Engineer: The target is a DUF192 domain-containing protein, and our binder is an antibody Fv, numbered sequentially along each chain.

Target: MFRRSVPDGYALVFPFDGADTQWLHMLFVPFAIDALWLVDGEVRKRKRLAPFVGLGRGRADTVVELPAGAADGVSVGDEVRLVE

Starting design: VH: QVQLQQSDAELVKPGASVKISCKASGYRYSFALIHWVKQKPEQGLEWIGYIYTYNDETKYNEKFKGKATLTADKSSSTAYMQLNSLTSEDSAVYFCKMEPPSYWGQGTTLTVSS VL: DIVMTQSQKFMSTSLGNRVSVTCKASQNIKILLAWFQQKPGQSPKTLIYSASNRYSGVPDRFTGSGSGTDFTLTINNVQSEDLAEYFCQQYTTPPPTFGGGTKLEIK

Predicted complex (target, then binder):
């Protein structure tokens, strides 16, 4: 398990009340992004979502969106936290 | 639990400018991609443009270049749209929309009255 | 710009019926089409993306079909809460453009 720190200004973070299935679609997003689905800070899914047609689904209490490439080297099972 | 809260309805005179706000809450830090859409009664919807807050990149529908200016303030998680040189054709409901995932603001009604 | 045409401006139906809302693109947009629902006094809500995929939380009685230039939103077993205006939107080429809308009334 690897610990990763993500600068708060680099990411869009969506916290949820408890873990549940969370969908992301790329409707009208004209560039790729990297998405992480977290449960208790642990990466349960990582996916690069293609422009316009990208679709992601995962169990999460937190979804993190990053610029494409920013999640390179992040693996399922890694611990992620946000830092300023 | 993400919410986009837009500023209140505006009644303005022709020739004025207005700045509509769209404040995001229910998540940490900046919003990624904010679109703006115009809706006139009985005439449907028009895309105005977007702002991507990671790099402040904007794209505009050519019809709205010079009319609309999109900005954002990351510290307050607020996006803004300024509309200049208002005419009655600018009377509409304006929506902001975050992507992804899709969250819509409640809309801001602008009435430009002679 | 790509023109999106919804030839039916108004439709009226009864509870439990099946209705189809059509949308035609002025050029091939493959499957890059979305459907939105807007209830009176509310903001739009995404129903369908990529022509046929339901957005999260959308009842399965809403189905989308079509590709290329001709698209259909079908509402099976119409419910009273389906009173709304329905818009299609293409997102292949900027600017993204919307159809003129179809208002559905429930008797």
């Amino acid at each position: 398990m690897f610990r990763r720190s993500v600068p708060d200004g680099y990411a869009l973070v969506f916290p949820f009340d408890g873990a549940d299935t969370q969908w992301l679609h790329m409707l009208f997003v004209p560039f790729a992004i990297d998405a992480l689905w977290l449960v208790d800070g642990e990466v349960r899914k990582r996916k690069r979502l293609a422009p316009f047609v990208g679709l992601g689904r995962g169990r999460a209490d937190t979804v993190v969106e990053l610029p494409a490439g920013a999640a390179d080297g992040v693996s399922v099972g890694d611990e992620v936290r946000l830092v300023e | 639990q993400v919410q986009l809260q837009q500023s209140d309805a505006e009644l303005v005179k022709p020739g004025a400018s207005v700045k509509i706000s769209c404040k995001a809450s229910g998540y940490r830090y900046s919003f990624a991609l904010i679109h703006w859409v115009k809706q006139k009664p009985e005439q449907g919807l028009e895309w105005i443009g977007y702002i991507y807050t990671y790099n402040d990149e904007t794209k505009y529908n050519e019809k709205f270049k010079g009319k609309a200016t999109l900005t954002a303030d990351k510290s307050s998680s607020t996006a803004y749209m300024q509309l200049n040189s208002l005419t009655s054709e600018d009377s509409a409901v304006y929506f902001c929309k975050m992507e992804p995932p899709s969250y819509w603001g409640q809309g801001t009604t602008l009435t430009v009255s002679s | 710009d790509i023109v999106m045409t919804q030839s039916q401006k108004f439709m009226s139906t009864s509870l439990g019926n099946r209705v189809s809302v059509t949308c035609k693109a002025s050029q091939n947009i493959k499957i890059l089409l979305a459907w939105f629902q807007q209830k009176p006094g509310q903001s739009p809500k995404t129903l369908i993306y990529s022509a046929s995929n339901r957005y999260s939380g959308v009842p399965d009685r809403f189905t989308g079909s079509g590709s290329g230039t001709d698209f259909t939103l079908t509402i099976n077993n119409v419910q009273s809460e389906d009173l709304a205006e329905y818009f299609c939107q293409q997102y292949t080429t900027p600017p993204p453009t919307f159809g003129g809308g179809t208002k559905l009334e429930i008797k």

What is the site like?

Analyst: It is largely hydrophobic, with Leu12, Phe14 and Leu24 on strands and Phe28, Val29, Phe31 and Phe52 in loops. All structures and outcomes here are predictions from a model, untested by experiment.

Engineer: What does heavy-chain S30T do in CDR-H1?

Analyst: It is predicted to be tolerated. Serine grazes target Ala11, while threonine rests against Gly9, and heavy-chain Tyr27 and Tyr103 lose contact with target Phe14. The starting design stays.

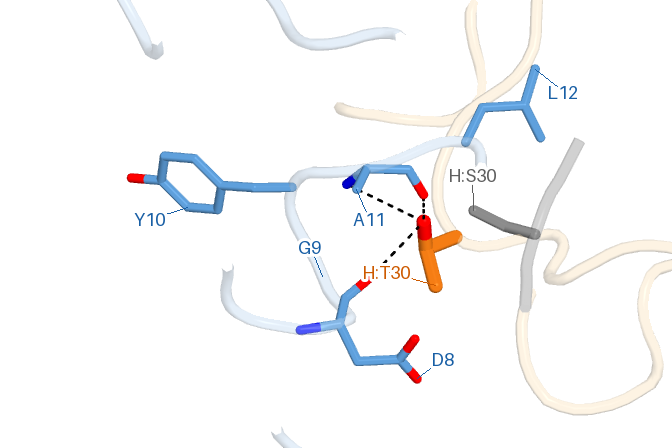
Heavy-chain S30T is shown with the old side chain gray, the new one orange and target residues, including Gly9 and Ala11, blue. Only one of the repeated predictions is pictured each time, with dashes for its possible hydrogen bonds; the discussion ignores those that don't recur across predictions.

Engineer: And heavy-chain Y29F+Y54F+P101K, across all three loops?

Analyst: This candidate underperforms in silico and is dropped. It has no reliable pose to interpret. Heavy-chain Pro101 originally meets target Phe14 and Leu24, where a charged lysine may fit poorly, but the changes cannot be separated.

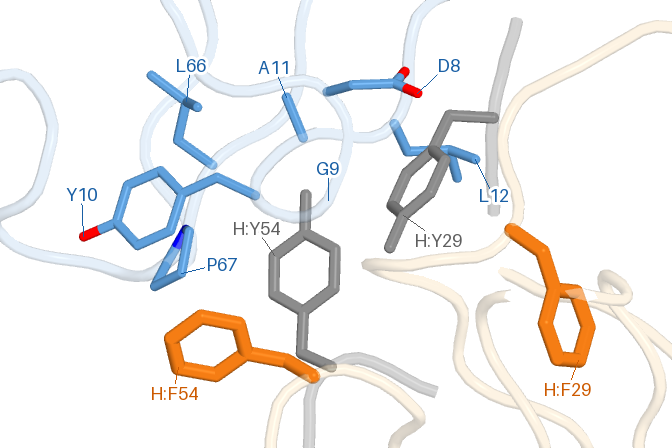
Heavy-chain Y29F+Y54F appears near target Ala11 and Pro67.

Engineer: What about heavy-chain E99P in CDR-H3?

Analyst: Predicted affinity is lower, so glutamate stays. It only brushes target His25, Leu27 and Val29. Proline might distort the loop, though the resulting complex is too uncertain to tell.

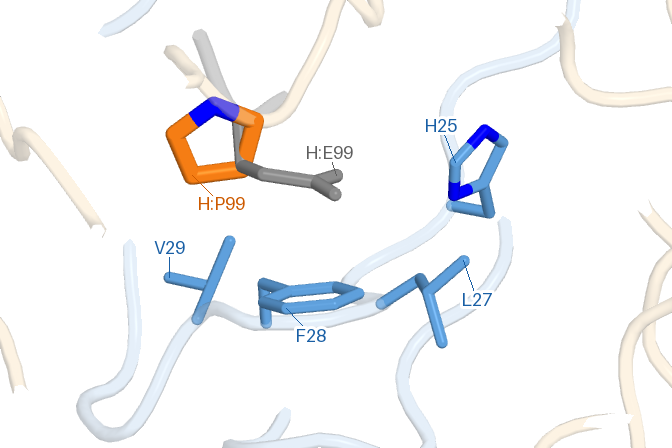
Heavy-chain E99P is drawn with target His25, Leu27 and Val29.

Engineer: How does heavy-chain Y103F fare in that loop?

Analyst: Computed binding is about level, and the change is not kept. Without the hydroxyl, the ring makes lighter contact with target Phe14, and heavy-chain Arg28 leaves target Leu82. Neither contact seems decisive.

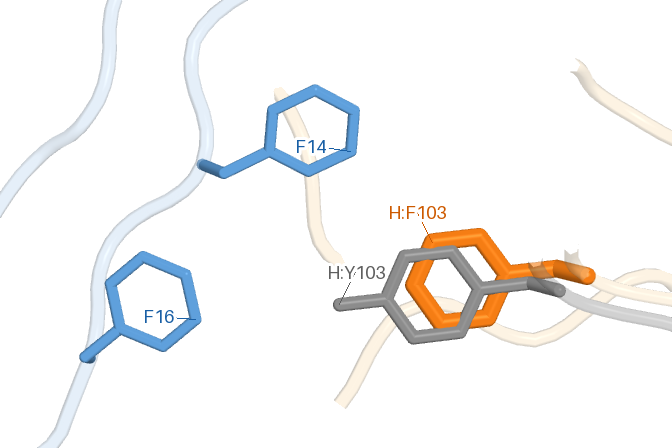
Heavy-chain Y103F appears with target Phe14 and Phe16.

Engineer: And light-chain A34T in CDR-L1?

Analyst: It performs much the same in silico and is set aside. Alanine has no stable target contact, and the larger threonine only just reaches target Phe28.

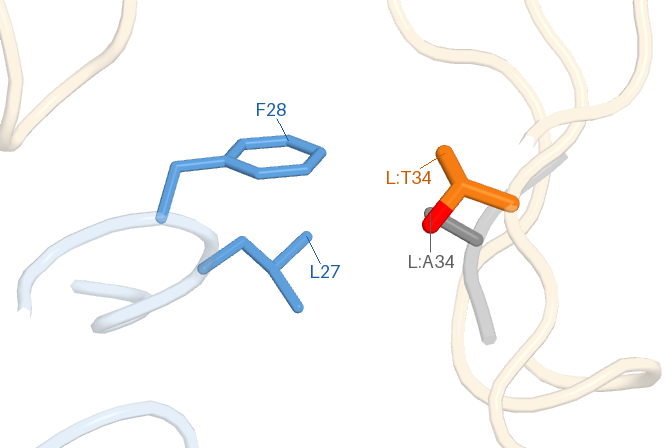
Light-chain A34T is shown near target Leu27 and Phe28.

Engineer: What happens with heavy-chain Y54L in CDR-H2?

Analyst: Predicted affinity hardly moves, so tyrosine remains. Both side chains lie against target Pro67, suggesting that this contact needs no aromatic ring.

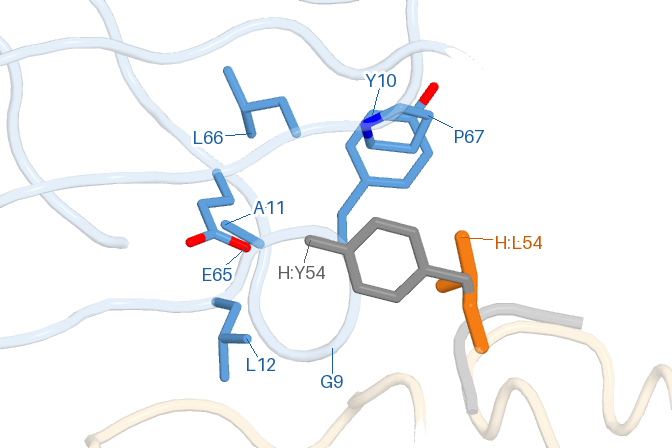
Heavy-chain Y54L is drawn with target Tyr10 and Pro67.

Engineer: What about heavy-chain Y27F+S30G + light-chain Q90I?

Analyst: It outperforms the start in silico and becomes the best design so far. Heavy-chain Phe27 keeps tyrosine's contacts with target Leu12 and Phe14, while Gly30 skims target Gly9 as well as Ala11. In light-chain CDR-L3, Ile90 brushes target Phe28, where glutamine has no lasting contact, and Thr92 gains target Phe52. A better nonpolar fit is plausible, but no single change can be credited.

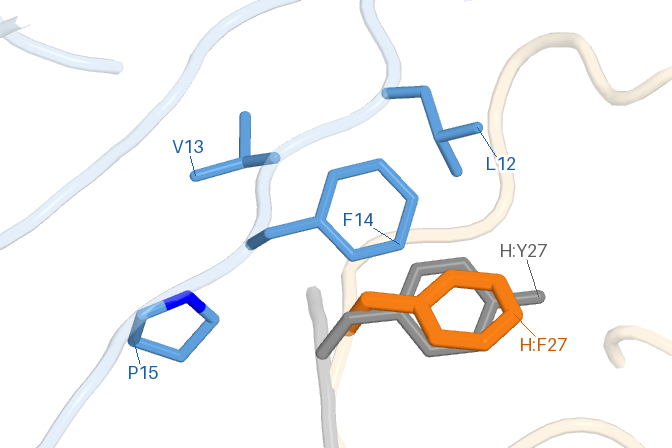
Heavy-chain Y27F appears beside target Leu12 and Phe14.

Engineer: From there, what does heavy-chain Y54H+P101L + light-chain I90L do?

Analyst: Computed binding goes down sharply, and the candidate is discarded. Heavy-chain His54 trades tyrosine's packing against target Tyr10 and Pro67 for a hydrogen bond to the Gly9 backbone. Heavy-chain Leu101 retains target Phe14 and Leu24 and adds Phe16, while light-chain Leu90 loses touch with target Phe28. Losing proline's rigidity may hurt CDR-H3, though any of the three could contribute.

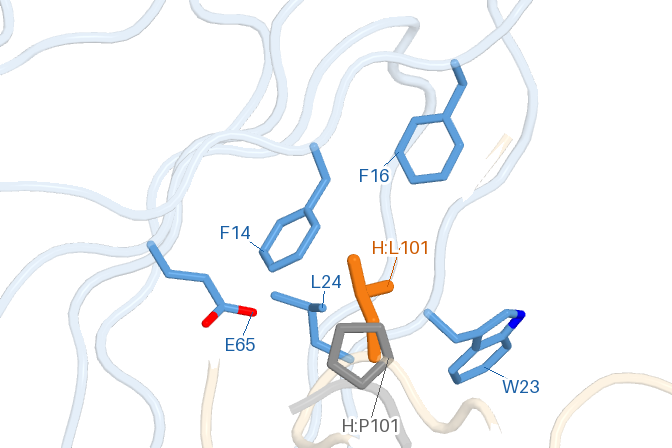
Heavy-chain P101L is shown with target Phe14, Phe16 and Leu24.

Engineer: And heavy-chain G26I+F27S+F31Y, all in CDR-H1?

Analyst: The combination is predicted to be tolerated, but is not adopted. Heavy-chain Ile26 takes over target Leu12 and Phe14 as position 27 lets go, suggesting that either position can cover this patch. Heavy-chain Tyr31 keeps target Tyr10 and Pro67 but loses Ala11, Glu65 and Leu66.

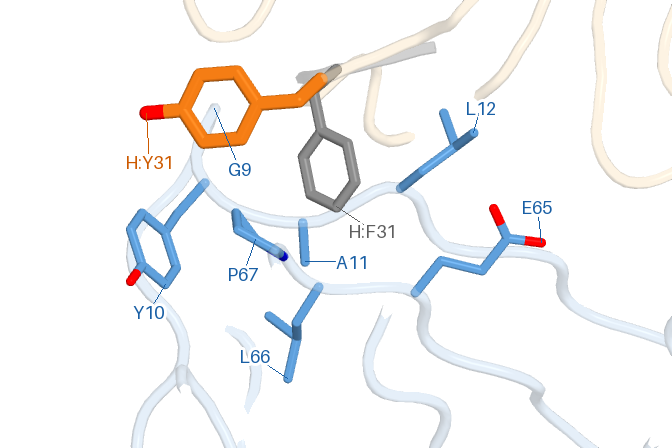
Heavy-chain F31Y appears with target Tyr10, Glu65 and Pro67.

Engineer: How about heavy-chain F27Y+L33I + light-chain Y49F?

Analyst: This is expected to be a weaker binder than the best design so far, which stands. Heavy-chain position 27 and light-chain framework position 49 keep their partners, and heavy-chain Ile33 adds target Pro30 to Val29 and Phe31. These contacts do not explain the decline.

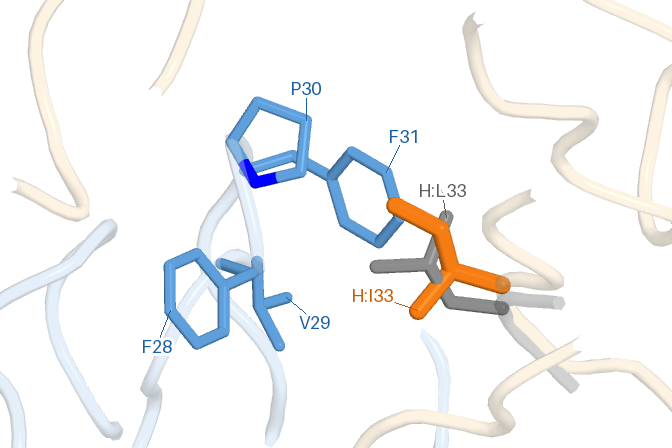
Heavy-chain L33I is drawn with target Val29, Pro30 and Phe31.

Engineer: What does heavy-chain Y29H do?

Analyst: Computed binding holds steady, and tyrosine stays. Its glancing contact with target Leu12 becomes several equally light ones between Asp8 and Val13, apparently adding little.

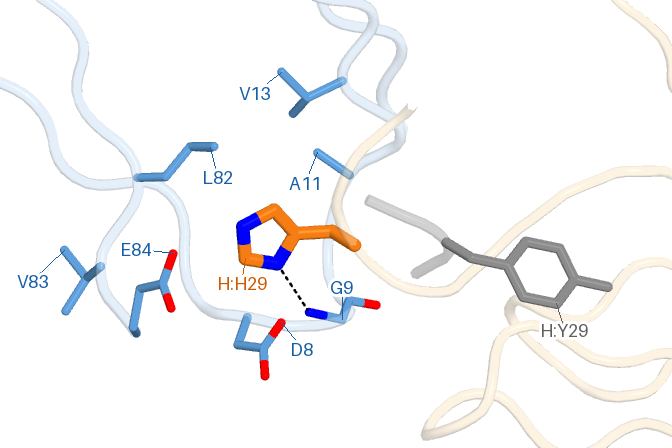
Heavy-chain Y29H appears near target Asp8, Ala11 and Val13.

Engineer: And light-chain P96F in CDR-L3?

Analyst: Predicted affinity is higher, making this the best design so far. Proline makes no consistent target contact, whereas phenylalanine reaches target Phe28 and Phe52. The larger ring probably fills space beside these aromatics and buries nonpolar surface.

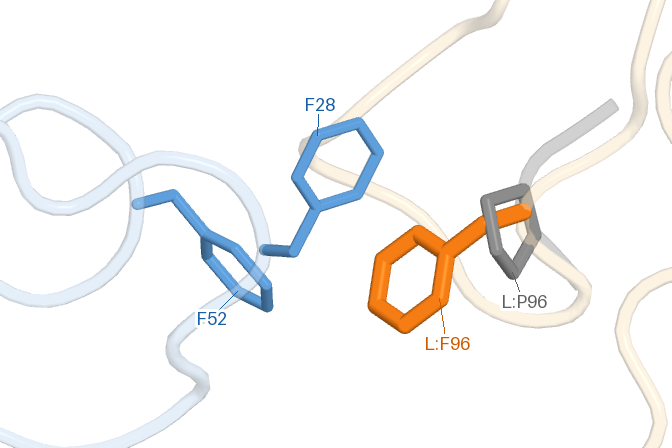
Light-chain P96F is shown with target Phe28 and Phe52.

Engineer: What about heavy-chain P100R in CDR-H3?

Analyst: It is predicted to be severely damaging and is rejected. Proline sits against target Leu24, Met26 and Val29. Arginine keeps Val29, reaches Ile33 and forms a salt bridge with Glu65, but heavy-chain Pro101 loses target Leu24 and Tyr103 loses target Phe14. The charge pair seemingly cannot repay the disturbed packing.

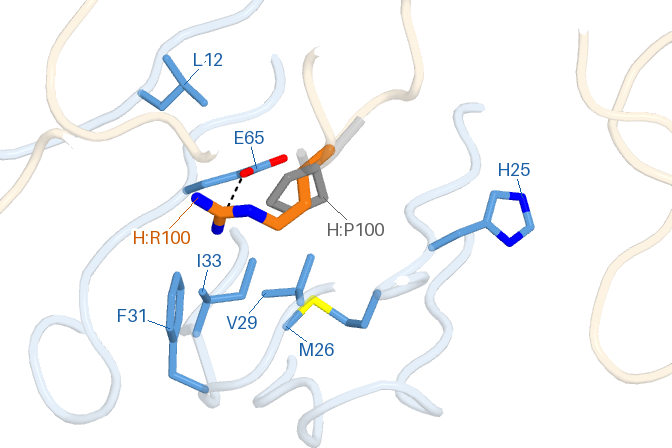
Heavy-chain P100R appears with target Met26, Val29 and Glu65.

Engineer: How does light-chain Q89A fare in CDR-L3?

Analyst: Computed binding goes up, and the change is carried forward. Glutamine presses against target Phe28, while alanine scarcely reaches it, and that ring now meets heavy-chain Lys97 instead of Glu99. Removing a polar side chain may give it room to settle.

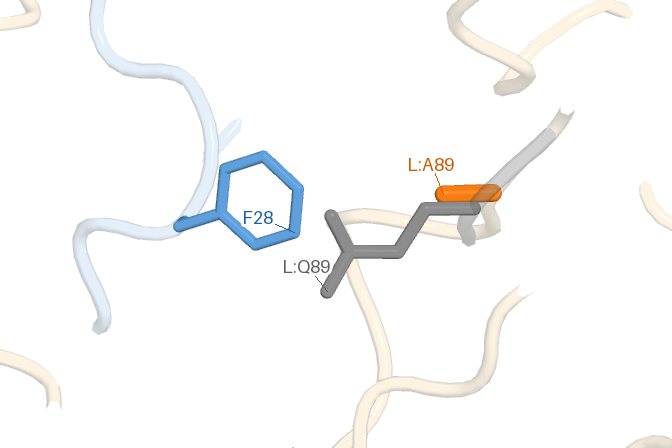
Light-chain Q89A is drawn beside target Phe28.

Engineer: And heavy-chain P100R on this background?

Analyst: It underperforms by a wide margin in silico, so proline stays. Arginine again pairs with target Glu65 and gives up Met26, while heavy-chain Pro101 loses target Leu24. The repetition suggests that this spot suits a compact, rigid residue.

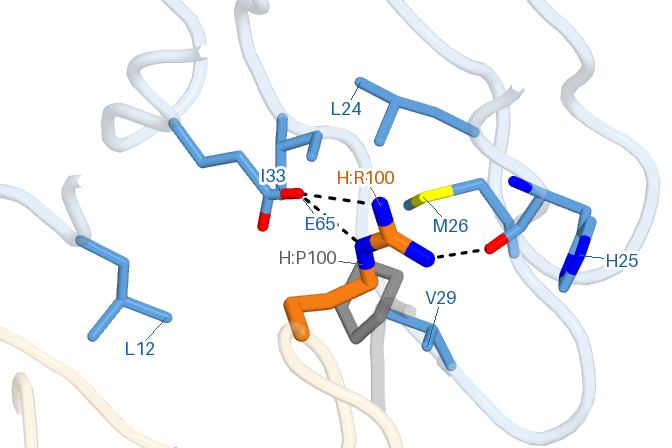
Heavy-chain P100R is shown among target Leu24, Met26 and Glu65.

Engineer: What happens with heavy-chain A32P in CDR-H1?

Analyst: It is predicted to be advantageous and joins the best design so far. Alanine has no regular target partner, but proline rests on target Leu12. Heavy-chain Tyr29 gains target Val13, although heavy-chain Phe31 and Tyr103 lose contacts. Proline may both cover the strand and steady the loop.

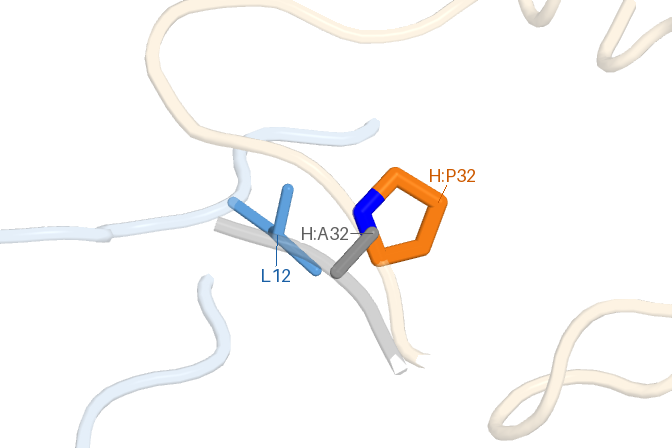
Heavy-chain A32P appears beside target Leu12.

Engineer: And light-chain T93R in CDR-L3?

Analyst: Predicted affinity is essentially unchanged, so threonine stays. It has no settled target contact, and arginine merely grazes target Phe52, which suggests a peripheral position.

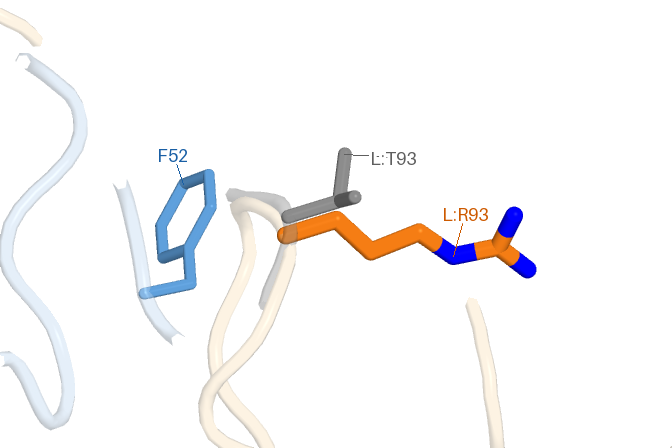
Light-chain T93R is drawn near target Phe52.

Engineer: Which design is best overall?

Analyst: The one carrying heavy-chain Y27F+S30G+A32P + light-chain Q89A+Q90I+P96F. It is expected to be a much stronger binder than the start, with a confidently modelled interface.

Final design: VH: QVQLQQSDAELVKPGASVKISCKASGFRYGFPLIHWVKQKPEQGLEWIGYIYTYNDETKYNEKFKGKATLTADKSSSTAYMQLNSLTSEDSAVYFCKMEPPSYWGQGTTLTVSS VL: DIVMTQSQKFMSTSLGNRVSVTCKASQNIKILLAWFQQKPGQSPKTLIYSASNRYSGVPDRFTGSGSGTDFTLTINNVQSEDLAEYFCAIYTTPPFTFGGGTKLEIK

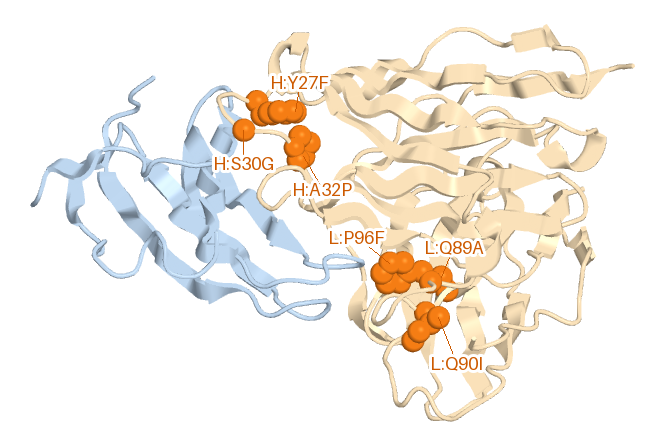
The final complex shows the target in pale blue, the binder in pale orange and side chains that differ from the start as orange spheres.

Engineer: What does this target want from a binder?

Analyst: The predictions favor a roomy, aromatic pocket for target Phe28. Heavy-chain His35 and light-chain Phe36, Tyr91 and Phe96 line it, with a small residue at light-chain 89. His35 and Tyr91 also hydrogen-bond to the Phe28 backbone, and Phe96 reaches target Phe52.

They also favor nonpolar cover for target Leu12 and Phe14, shared among heavy-chain Val2, Phe27, Pro32, Met98 and Pro101. Alongside, heavy-chain Arg28 and Gly30 form backbone hydrogen bonds with target Val13 and Ala11, and heavy-chain Leu33, Tyr50 and Tyr52 cover the target loop from Val29 to Phe31.

In heavy-chain CDR-H3, they favor keeping Pro100 and avoiding arginine there, even with a salt bridge available, and they disfavor proline at 99. Keeping Pro101 also looks prudent, although its replacements appear only alongside other changes.